Student: The target is a DUF2007 domain-containing protein from an Acidobacteriota bacterium, possibly just one domain of it. Its sequence is: MVNPEMTPILKTNDQGLLAVIESVLKGAEIPYFIRGAEAASLMPVNATIVVPAQFADAAKALLKETQEVHKSAES

The starting binder is a nanobody, numbered sequentially along its chain: QVQLVESGGGLVQAGGSLRLACIASGRTSSIAIMAWFRQAPGKEREFVAAITRRRGNTYYGESVKGRFTISRDNAKNTVYLQMNRLKPEDTAVYFCAAYVRRSSSSDVIGFESFWGQGTQVTVSS

Predicted complex (target, then binder):
Amino acid sequence: MVNPEMTPILKTNDQGLLAVIESVLKGAEIPYFIRGAEAASLMPVNATIVVPAQFADAAKALLKETQEVHKSAES
Amino acid sequence: QVQLVESGGGLVQAGGSLRLACIASGRTSSIAIMAWFRQAPGKEREFVAAITRRRGNTYYGESVKGRFTISRDNAKNTVYLQMNRLKPEDTAVYFCAAYVRRSSSSDVIGFESFWGQGTQVTVSS
Repeated sequence: MVNPEMTPILKTNDQGLLAVIESVLKGAEIPYFIRGAEAASLMPVNATIVVPAQFADAAKALLKETQEVHKSAES
Repeated sequence: QVQLVESGGGLVQAGGSLRLACIASGRTSSIAIMAWFRQAPGKEREFVAAITRRRGNTYYGESVKGRFTISRDNAKNTVYLQMNRLKPEDTAVYFCAAYVRRSSSSDVIGFESFWGQGTQVTVSS
């Protein structure tokens, strides 16, 4: 039996950011899981959003598109 | 860093409309996402809407879809929340948030968050 590989794409202890990123990933139809969320509700710890490895590049690209690109001479 | 100031809150009758604004100052070019959250007494803070800086993509919480619209004016470093068909259940303190991407690694993305002080919205029946 082959276990699916999960790739972490974001870590945060900000519950608001988790909700925003969940909405972004749901809108792009990217499956995701949150590790550590139960511990965060009782004792603050970092939560990690993970995605199946086959979606990792798409998820990272989506999150990077939220940021302006400043370098014009990328070679 | 980033400072956020909300405005536009107040008292409105059910079925009415209200427009909130959030003005960002400081290192605003580093902001990746701006969002609205709300918190009613005795409840957890709830995601309302978000907009991405670069592409302007919008995202909404399920309870407000179809009634609220988030928009931006990048020239004024301002985001707006147009709230239509307001219900008493929308009564809350509304907070603006800004998220700055801080990842120095290509593998895991992180954000730093900045928050406004909040503006009260009260919807009377």

Where does it sit?

Tutor: Against a target helix bearing L17, V20 and S23, and around L10 on a strand, D14 in a loop, and the helical E65 and T66. Every structure and outcome here is a model's prediction, plausible but untested by measurement.

Student: In the binder's CDR2, R55 forms a salt bridge with the target's E65, and Y59 packs against S23 and V24. Do R to H at position 55 and Y to V at position 59 improve predicted binding?

Tutor: No, predicted binding is worse, with no reliable pose. Histidine is shorter and mostly uncharged, and valine covers less helix, so either could be responsible.

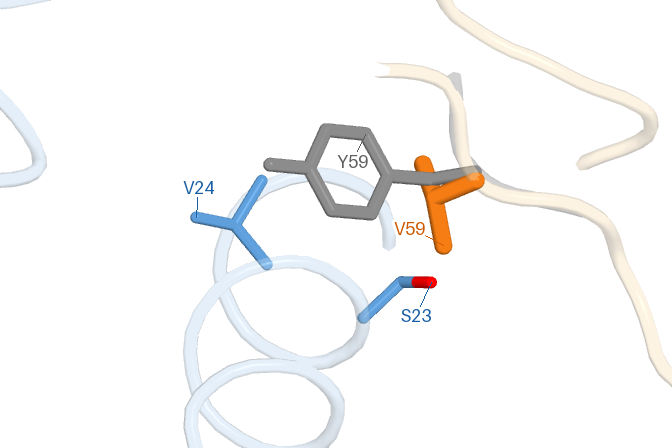
Y to V at position 59 near target S23 and V24, overlaid on the earlier pose, with the old side chain gray, the new orange and target residues blue. Throughout, dashed lines are the polar contacts of just the one model drawn; only those that persist from model to model count as bonds in the text.

Student: In CDR3, Y99 rests on the target's L17 and hydrogen-bonds to its backbone, while S113 hydrogen-bonds to D14. Is a variant with Y to M at position 99 and S to V at position 113 worse?

Tutor: Yes, it is predicted to be worse, and its placement is uncertain. The pair removes a ring and two hydroxyls, any of which might matter.

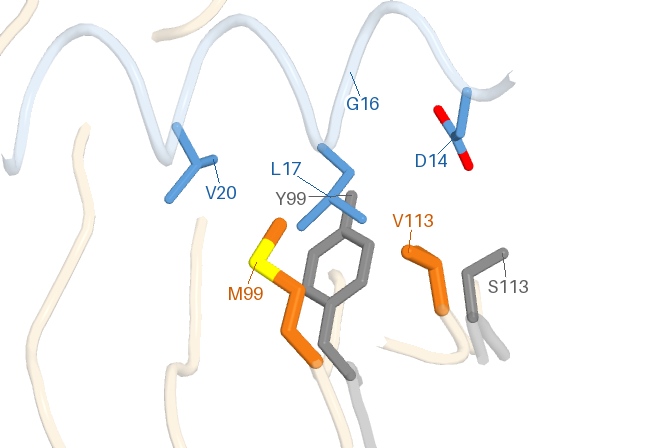
Y to M at position 99 and S to V at position 113, near target D14 and L17.

Student: CDR3's F111 touches the target's L10 and, like Y99, L17. Would a variant with Y to S at position 99 and F to V at position 111 be predicted to bind weaker or stronger?

Tutor: Weaker, the model predicts, and no clear pose emerges. Shrinking both side chains probably leaves that hydrophobic patch poorly covered.

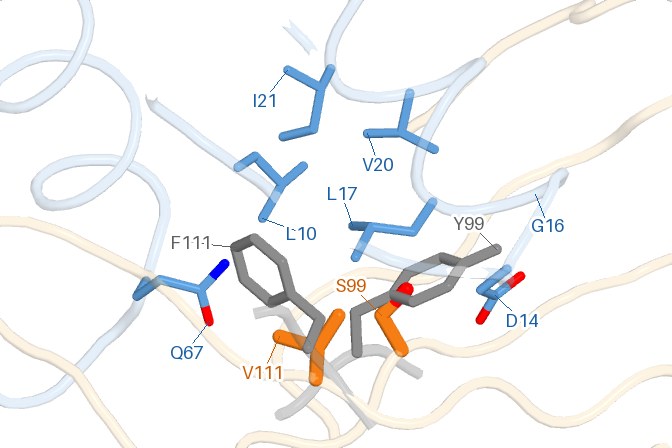
Y to S at position 99 and F to V at position 111, near target L10, L17 and V20.

Student: CDR3's I109 pairs its backbone with the target's I9 and K11 and touches K60 and L63. Would I to V at position 109, with Y to K at position 99 beside L17, be a gain or a loss?

Tutor: A large predicted loss, without a trustworthy pose. I suspect the charge placed against a nonpolar surface, though lysine isn't isolated here.

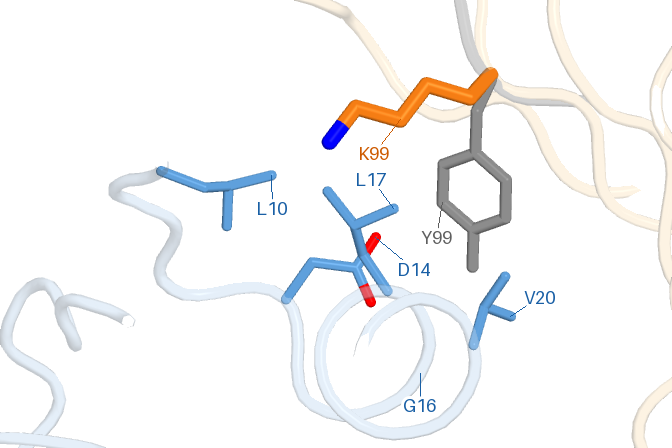
Y to K at position 99, overlaid on the earlier pose, near target L17 and V20.

Student: CDR2's T52 touches the target's T66. Does T to S at position 52 help, together with I to L at position 109, by K60 and L63?

Tutor: No, computed binding drops, and the binder finds no settled position. Both substitutions are conservative, and the contacts don't explain the result.

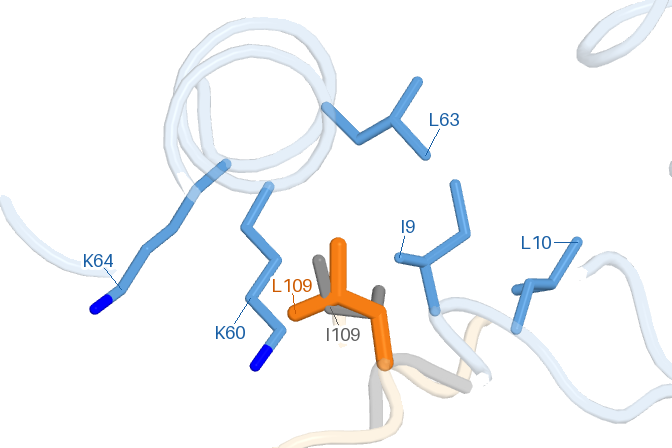
I to L at position 109, near target L10, K60 and L63.

Student: Take Y to R at position 59, over the target's S23 and V24, and S to V at position 106, a CDR3 residue with no lasting contact. Is that worse?

Tutor: Yes, by prediction, and the pose is unresolved. Both variants that replace Y59 fare worse, hinting that its ring suits the helix, but each carries a second substitution.

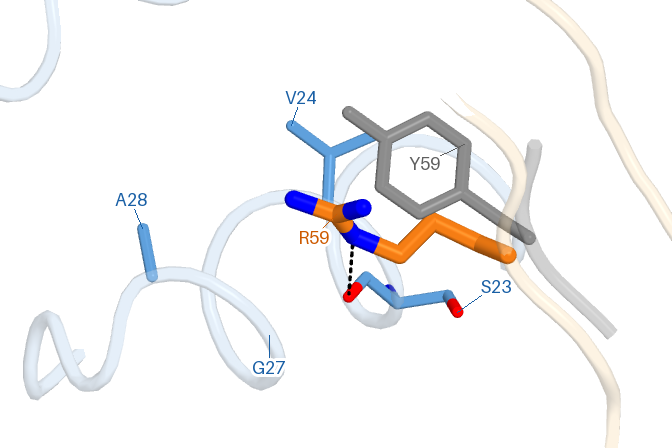
Y to R at position 59, near target S23 and V24.

Student: CDR2's R53 only grazes the target's T66, and F111 lies on L10 and L17. Would a variant with R to S at position 53 and F to L at position 111 be expected to bind weaker or stronger?

Tutor: Stronger, by prediction, so both carry forward in the best design so far. S53 packs against T66 and makes a backbone hydrogen bond to Q67, while L111 keeps both leucine contacts. The binder's I109 also reaches L10, though A32 and I33 leave T66. Smaller side chains may let the loops settle, but I can't divide the credit.

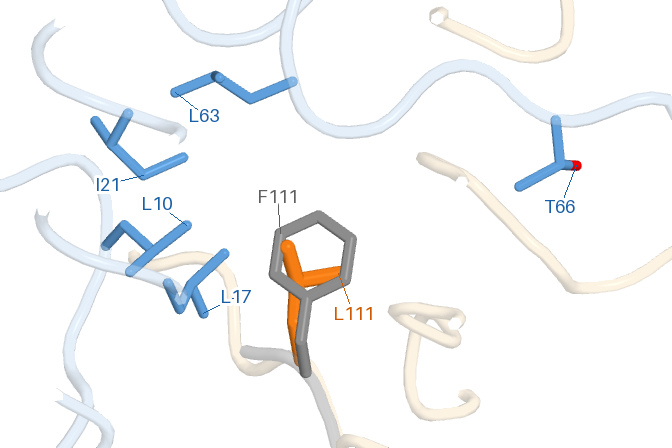
F to L at position 111, near target L10, L17 and L63.

Student: Y99 still touches the target's L17, and CDR3's R101 sits against the like-charged K64. Would Y to D at position 99 and R to D at position 101 be a gain or a loss?

Tutor: A large loss in the model, with no dependable pose. Aspartate might suit K64, but burying another beside L17, near the acidic D14, probably costs more.

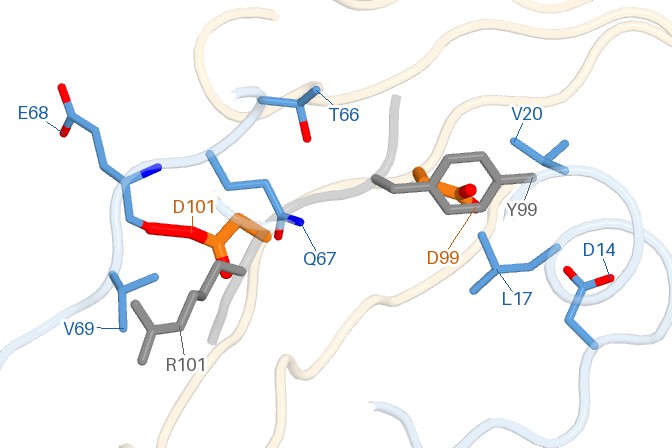
Y to D at position 99 and R to D at position 101, near target D14, L17 and E68.

Student: CDR1's R27 has no persistent target contact. Does R to Y at position 27 improve modelled binding, along with Y to N at position 99, on L17?

Tutor: No, predicted binding is far worse, and the placement is unclear. Asparagine is the likelier cause, suggesting that even an uncharged polar side chain suits this spot poorly.

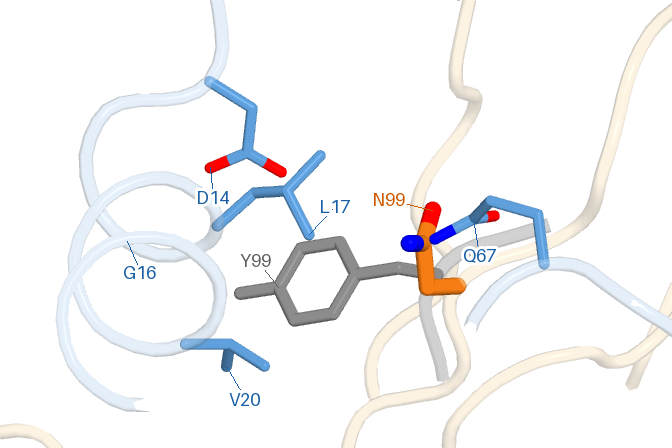
Y to N at position 99, near target G16, L17 and V20.

Student: CDR3's V108 touches the target's P8, L10 and K11. Is V to I at position 108 worse than the best design so far?

Tutor: No, it is predicted to be better, and it is kept. I108 lies against I9 and K11, and the pose shifts: the binder's A32 meets Q67, I33 regains T66, and A50 regains V20. The extra methyl group may help by reseating the whole binder.

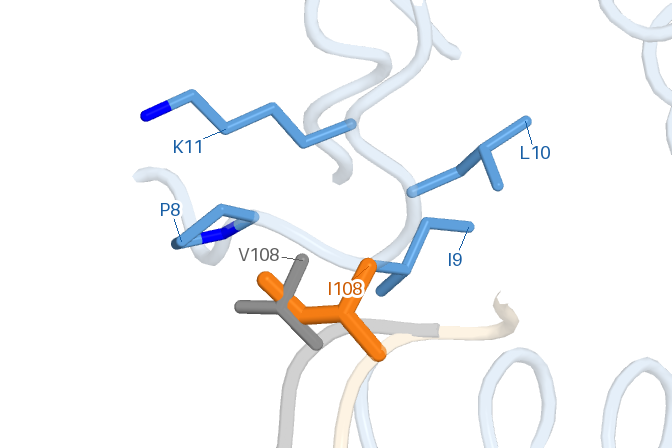
V to I at position 108, near target P8, I9, L10 and K11.

Student: S53 now just brushes the target's E68, V69 and H70, while I108 touches I9 and K11. Would a variant with S to R at position 53 and I to V at position 108 be predicted to bind weaker or stronger?

Tutor: Much weaker, as modelled. R53 makes a backbone hydrogen bond to E65, and V108 touches P8, I9 and L10. The binder shifts, losing A32's contact with Q67 and I33's with T66, which suggests that the seating matters.

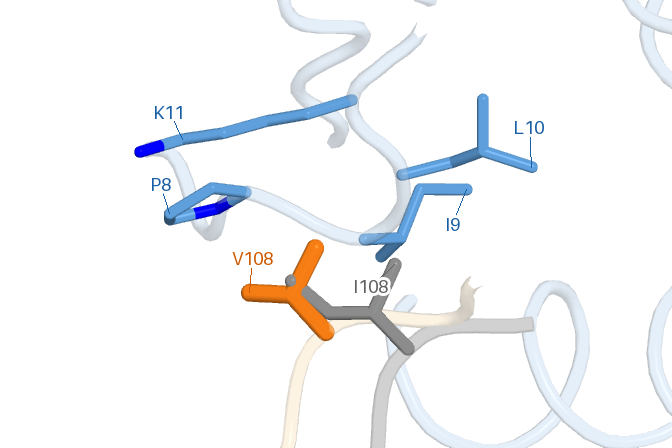
I to V at position 108, near target P8, I9 and L10.

Student: CDR3's S105 makes no steady contact. Would S to G at position 105 be a gain or a loss?

Tutor: A predicted loss. Glycine makes no steady contact either, yet the pose moves, and the binder again loses those contacts with Q67 and T66. Added flexibility may unsettle the loop.

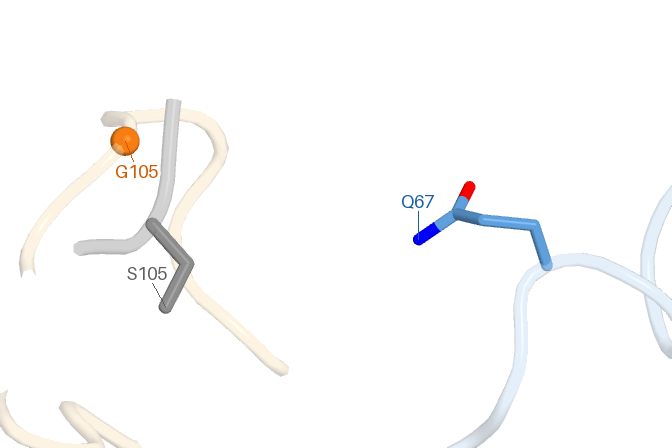
S to G at position 105, with target Q67.

Student: CDR1's S29 skims the target's V69 and H70, and Y99 has its packing and hydrogen bond at L17. Do S to H at position 29 and Y to F at position 99 improve computed binding?

Tutor: Yes, predicted binding goes up, and both join the best design so far. H29 only skims V69. F99 gives up the hydrogen bond but covers G16, L17 and V20, while the binder's framework F37 gains A19 and V20, and W115 gains G16. A wholly nonpolar ring probably fits this helix better, although H29 could contribute.

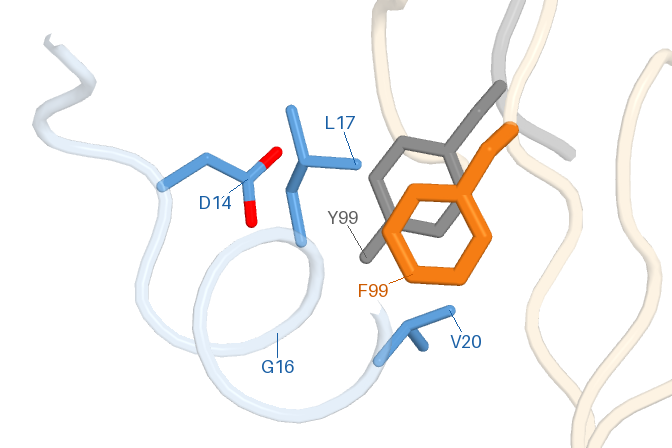
Y to F at position 99, near target G16, L17 and V20.

Student: CDR1's S30 grazes the target's V69, and I109 now touches L10 and makes a backbone hydrogen bond to Q67. Is S to T at position 30 with I to V at position 109 worse?

Tutor: No, it is computed to be equivalent, and neither is kept. T30 still grazes V69, and V109 touches L10 and L63. Valine seems tolerated, which points further toward lysine in the earlier pairing.

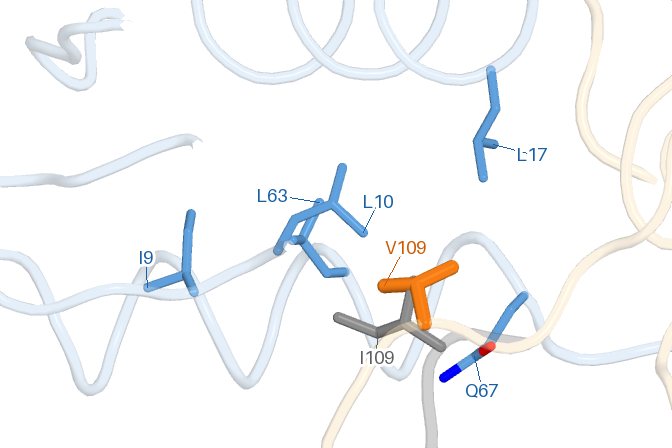
I to V at position 109, near target L10, L63 and Q67.

Student: CDR1's A35 is only just in reach of the target's V20. Would a variant with A to V at position 35 be expected to bind weaker or stronger?

Tutor: Far weaker, the model predicts. V35 does pack against V20, but the binder's F37 loses that contact. The branched side chain probably crowds a space that is already well filled.

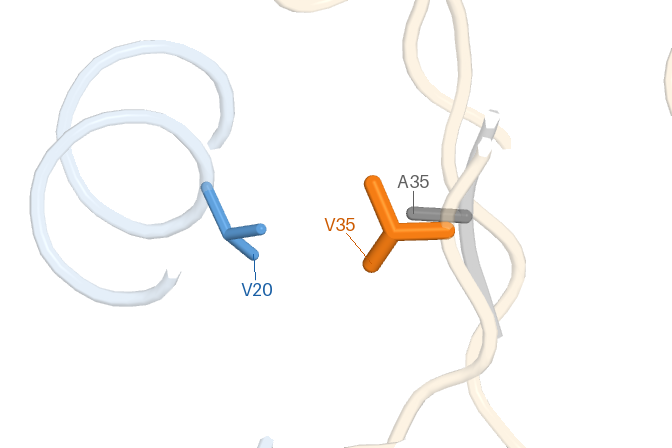
A to V at position 35, beside target V20.

Student: S30 lies lightly against the target's V69, and S53 against E68 and H70. Would S to T at position 30 with S to L at position 53 be a gain or a loss?

Tutor: Neither one, by prediction, so the design stays unchanged. T30 and L53 merely brush V69 and H70, although the binder's R55 gains a salt bridge with E68. Both positions seem peripheral in this pose.

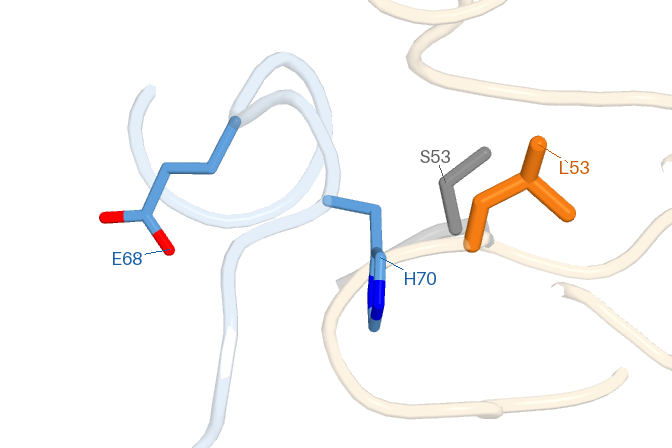
S to L at position 53, near target E68 and H70.

Student: R101 now rests on the target's V69, and CDR3's G110 hardly reaches Q67. Do R to Q at position 101 and G to L at position 110 improve predicted binding?

Tutor: No, modelled binding is far worse. Q101 only grazes L63, K64 and E65, and L110 grazes K11. The binder shifts, and A32 and I33 again lose Q67 and T66. Losing arginine's reach or glycine's compactness could explain it.

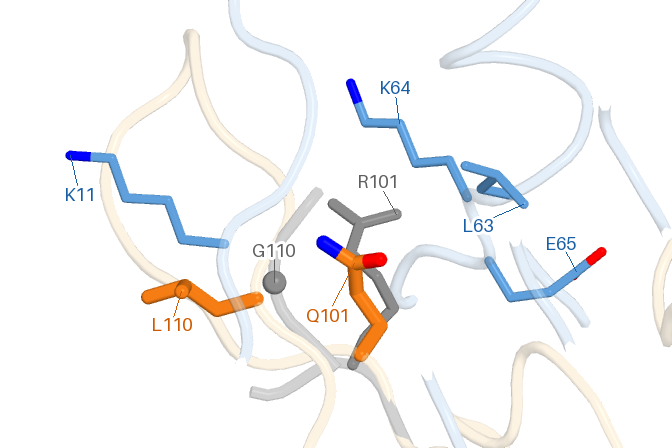
R to Q at position 101 and G to L at position 110, with the old binder overlaid on the new pose, near target K11, K64 and E65.

Student: Which design is best overall?

Tutor: The one carrying H29, S53, F99, I108 and L111. It is predicted to bind far better than the start, with moderate confidence in its interface: QVQLVESGGGLVQAGGSLRLACIASGRTHSIAIMAWFRQAPGKEREFVAAITSRRGNTYYGESVKGRFTISRDNAKNTVYLQMNRLKPEDTAVYFCAAFVRRSSSSDIIGLESFWGQGTQVTVSS

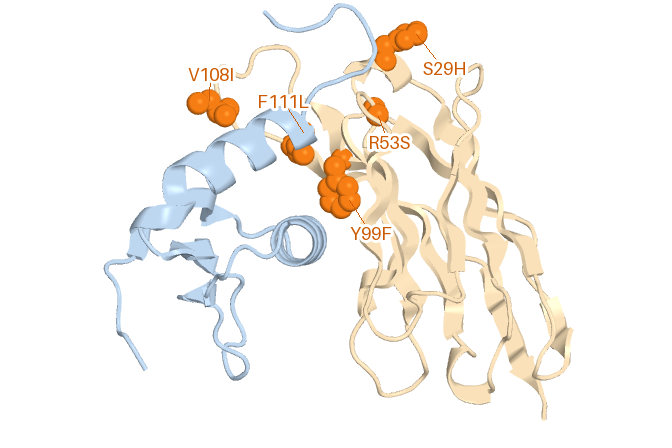
The final complex, with target pale blue, binder pale orange and side chains that differ from the start as orange spheres.

Student: So what does this target want from a binder?

Tutor: The predictions favor nonpolar cover for the target's G16, L17 and V20: phenylalanine at binder position 99, supported by F37, F47, L111 and W115, with a small residue at 35. They favor isoleucine at 108 and isoleucine or valine at 109, in a pose where the binder's A32 meets Q67 and I33 meets T66. Around that core, the best design keeps Y59 on S23 and V24, S113 bonded to D14, R55 paired with E65 and R101 on V69, though none is tested alone.

They disfavor charged or small polar residues at 99, added bulk at 35, glycine at 105 and possibly a large side chain at 110.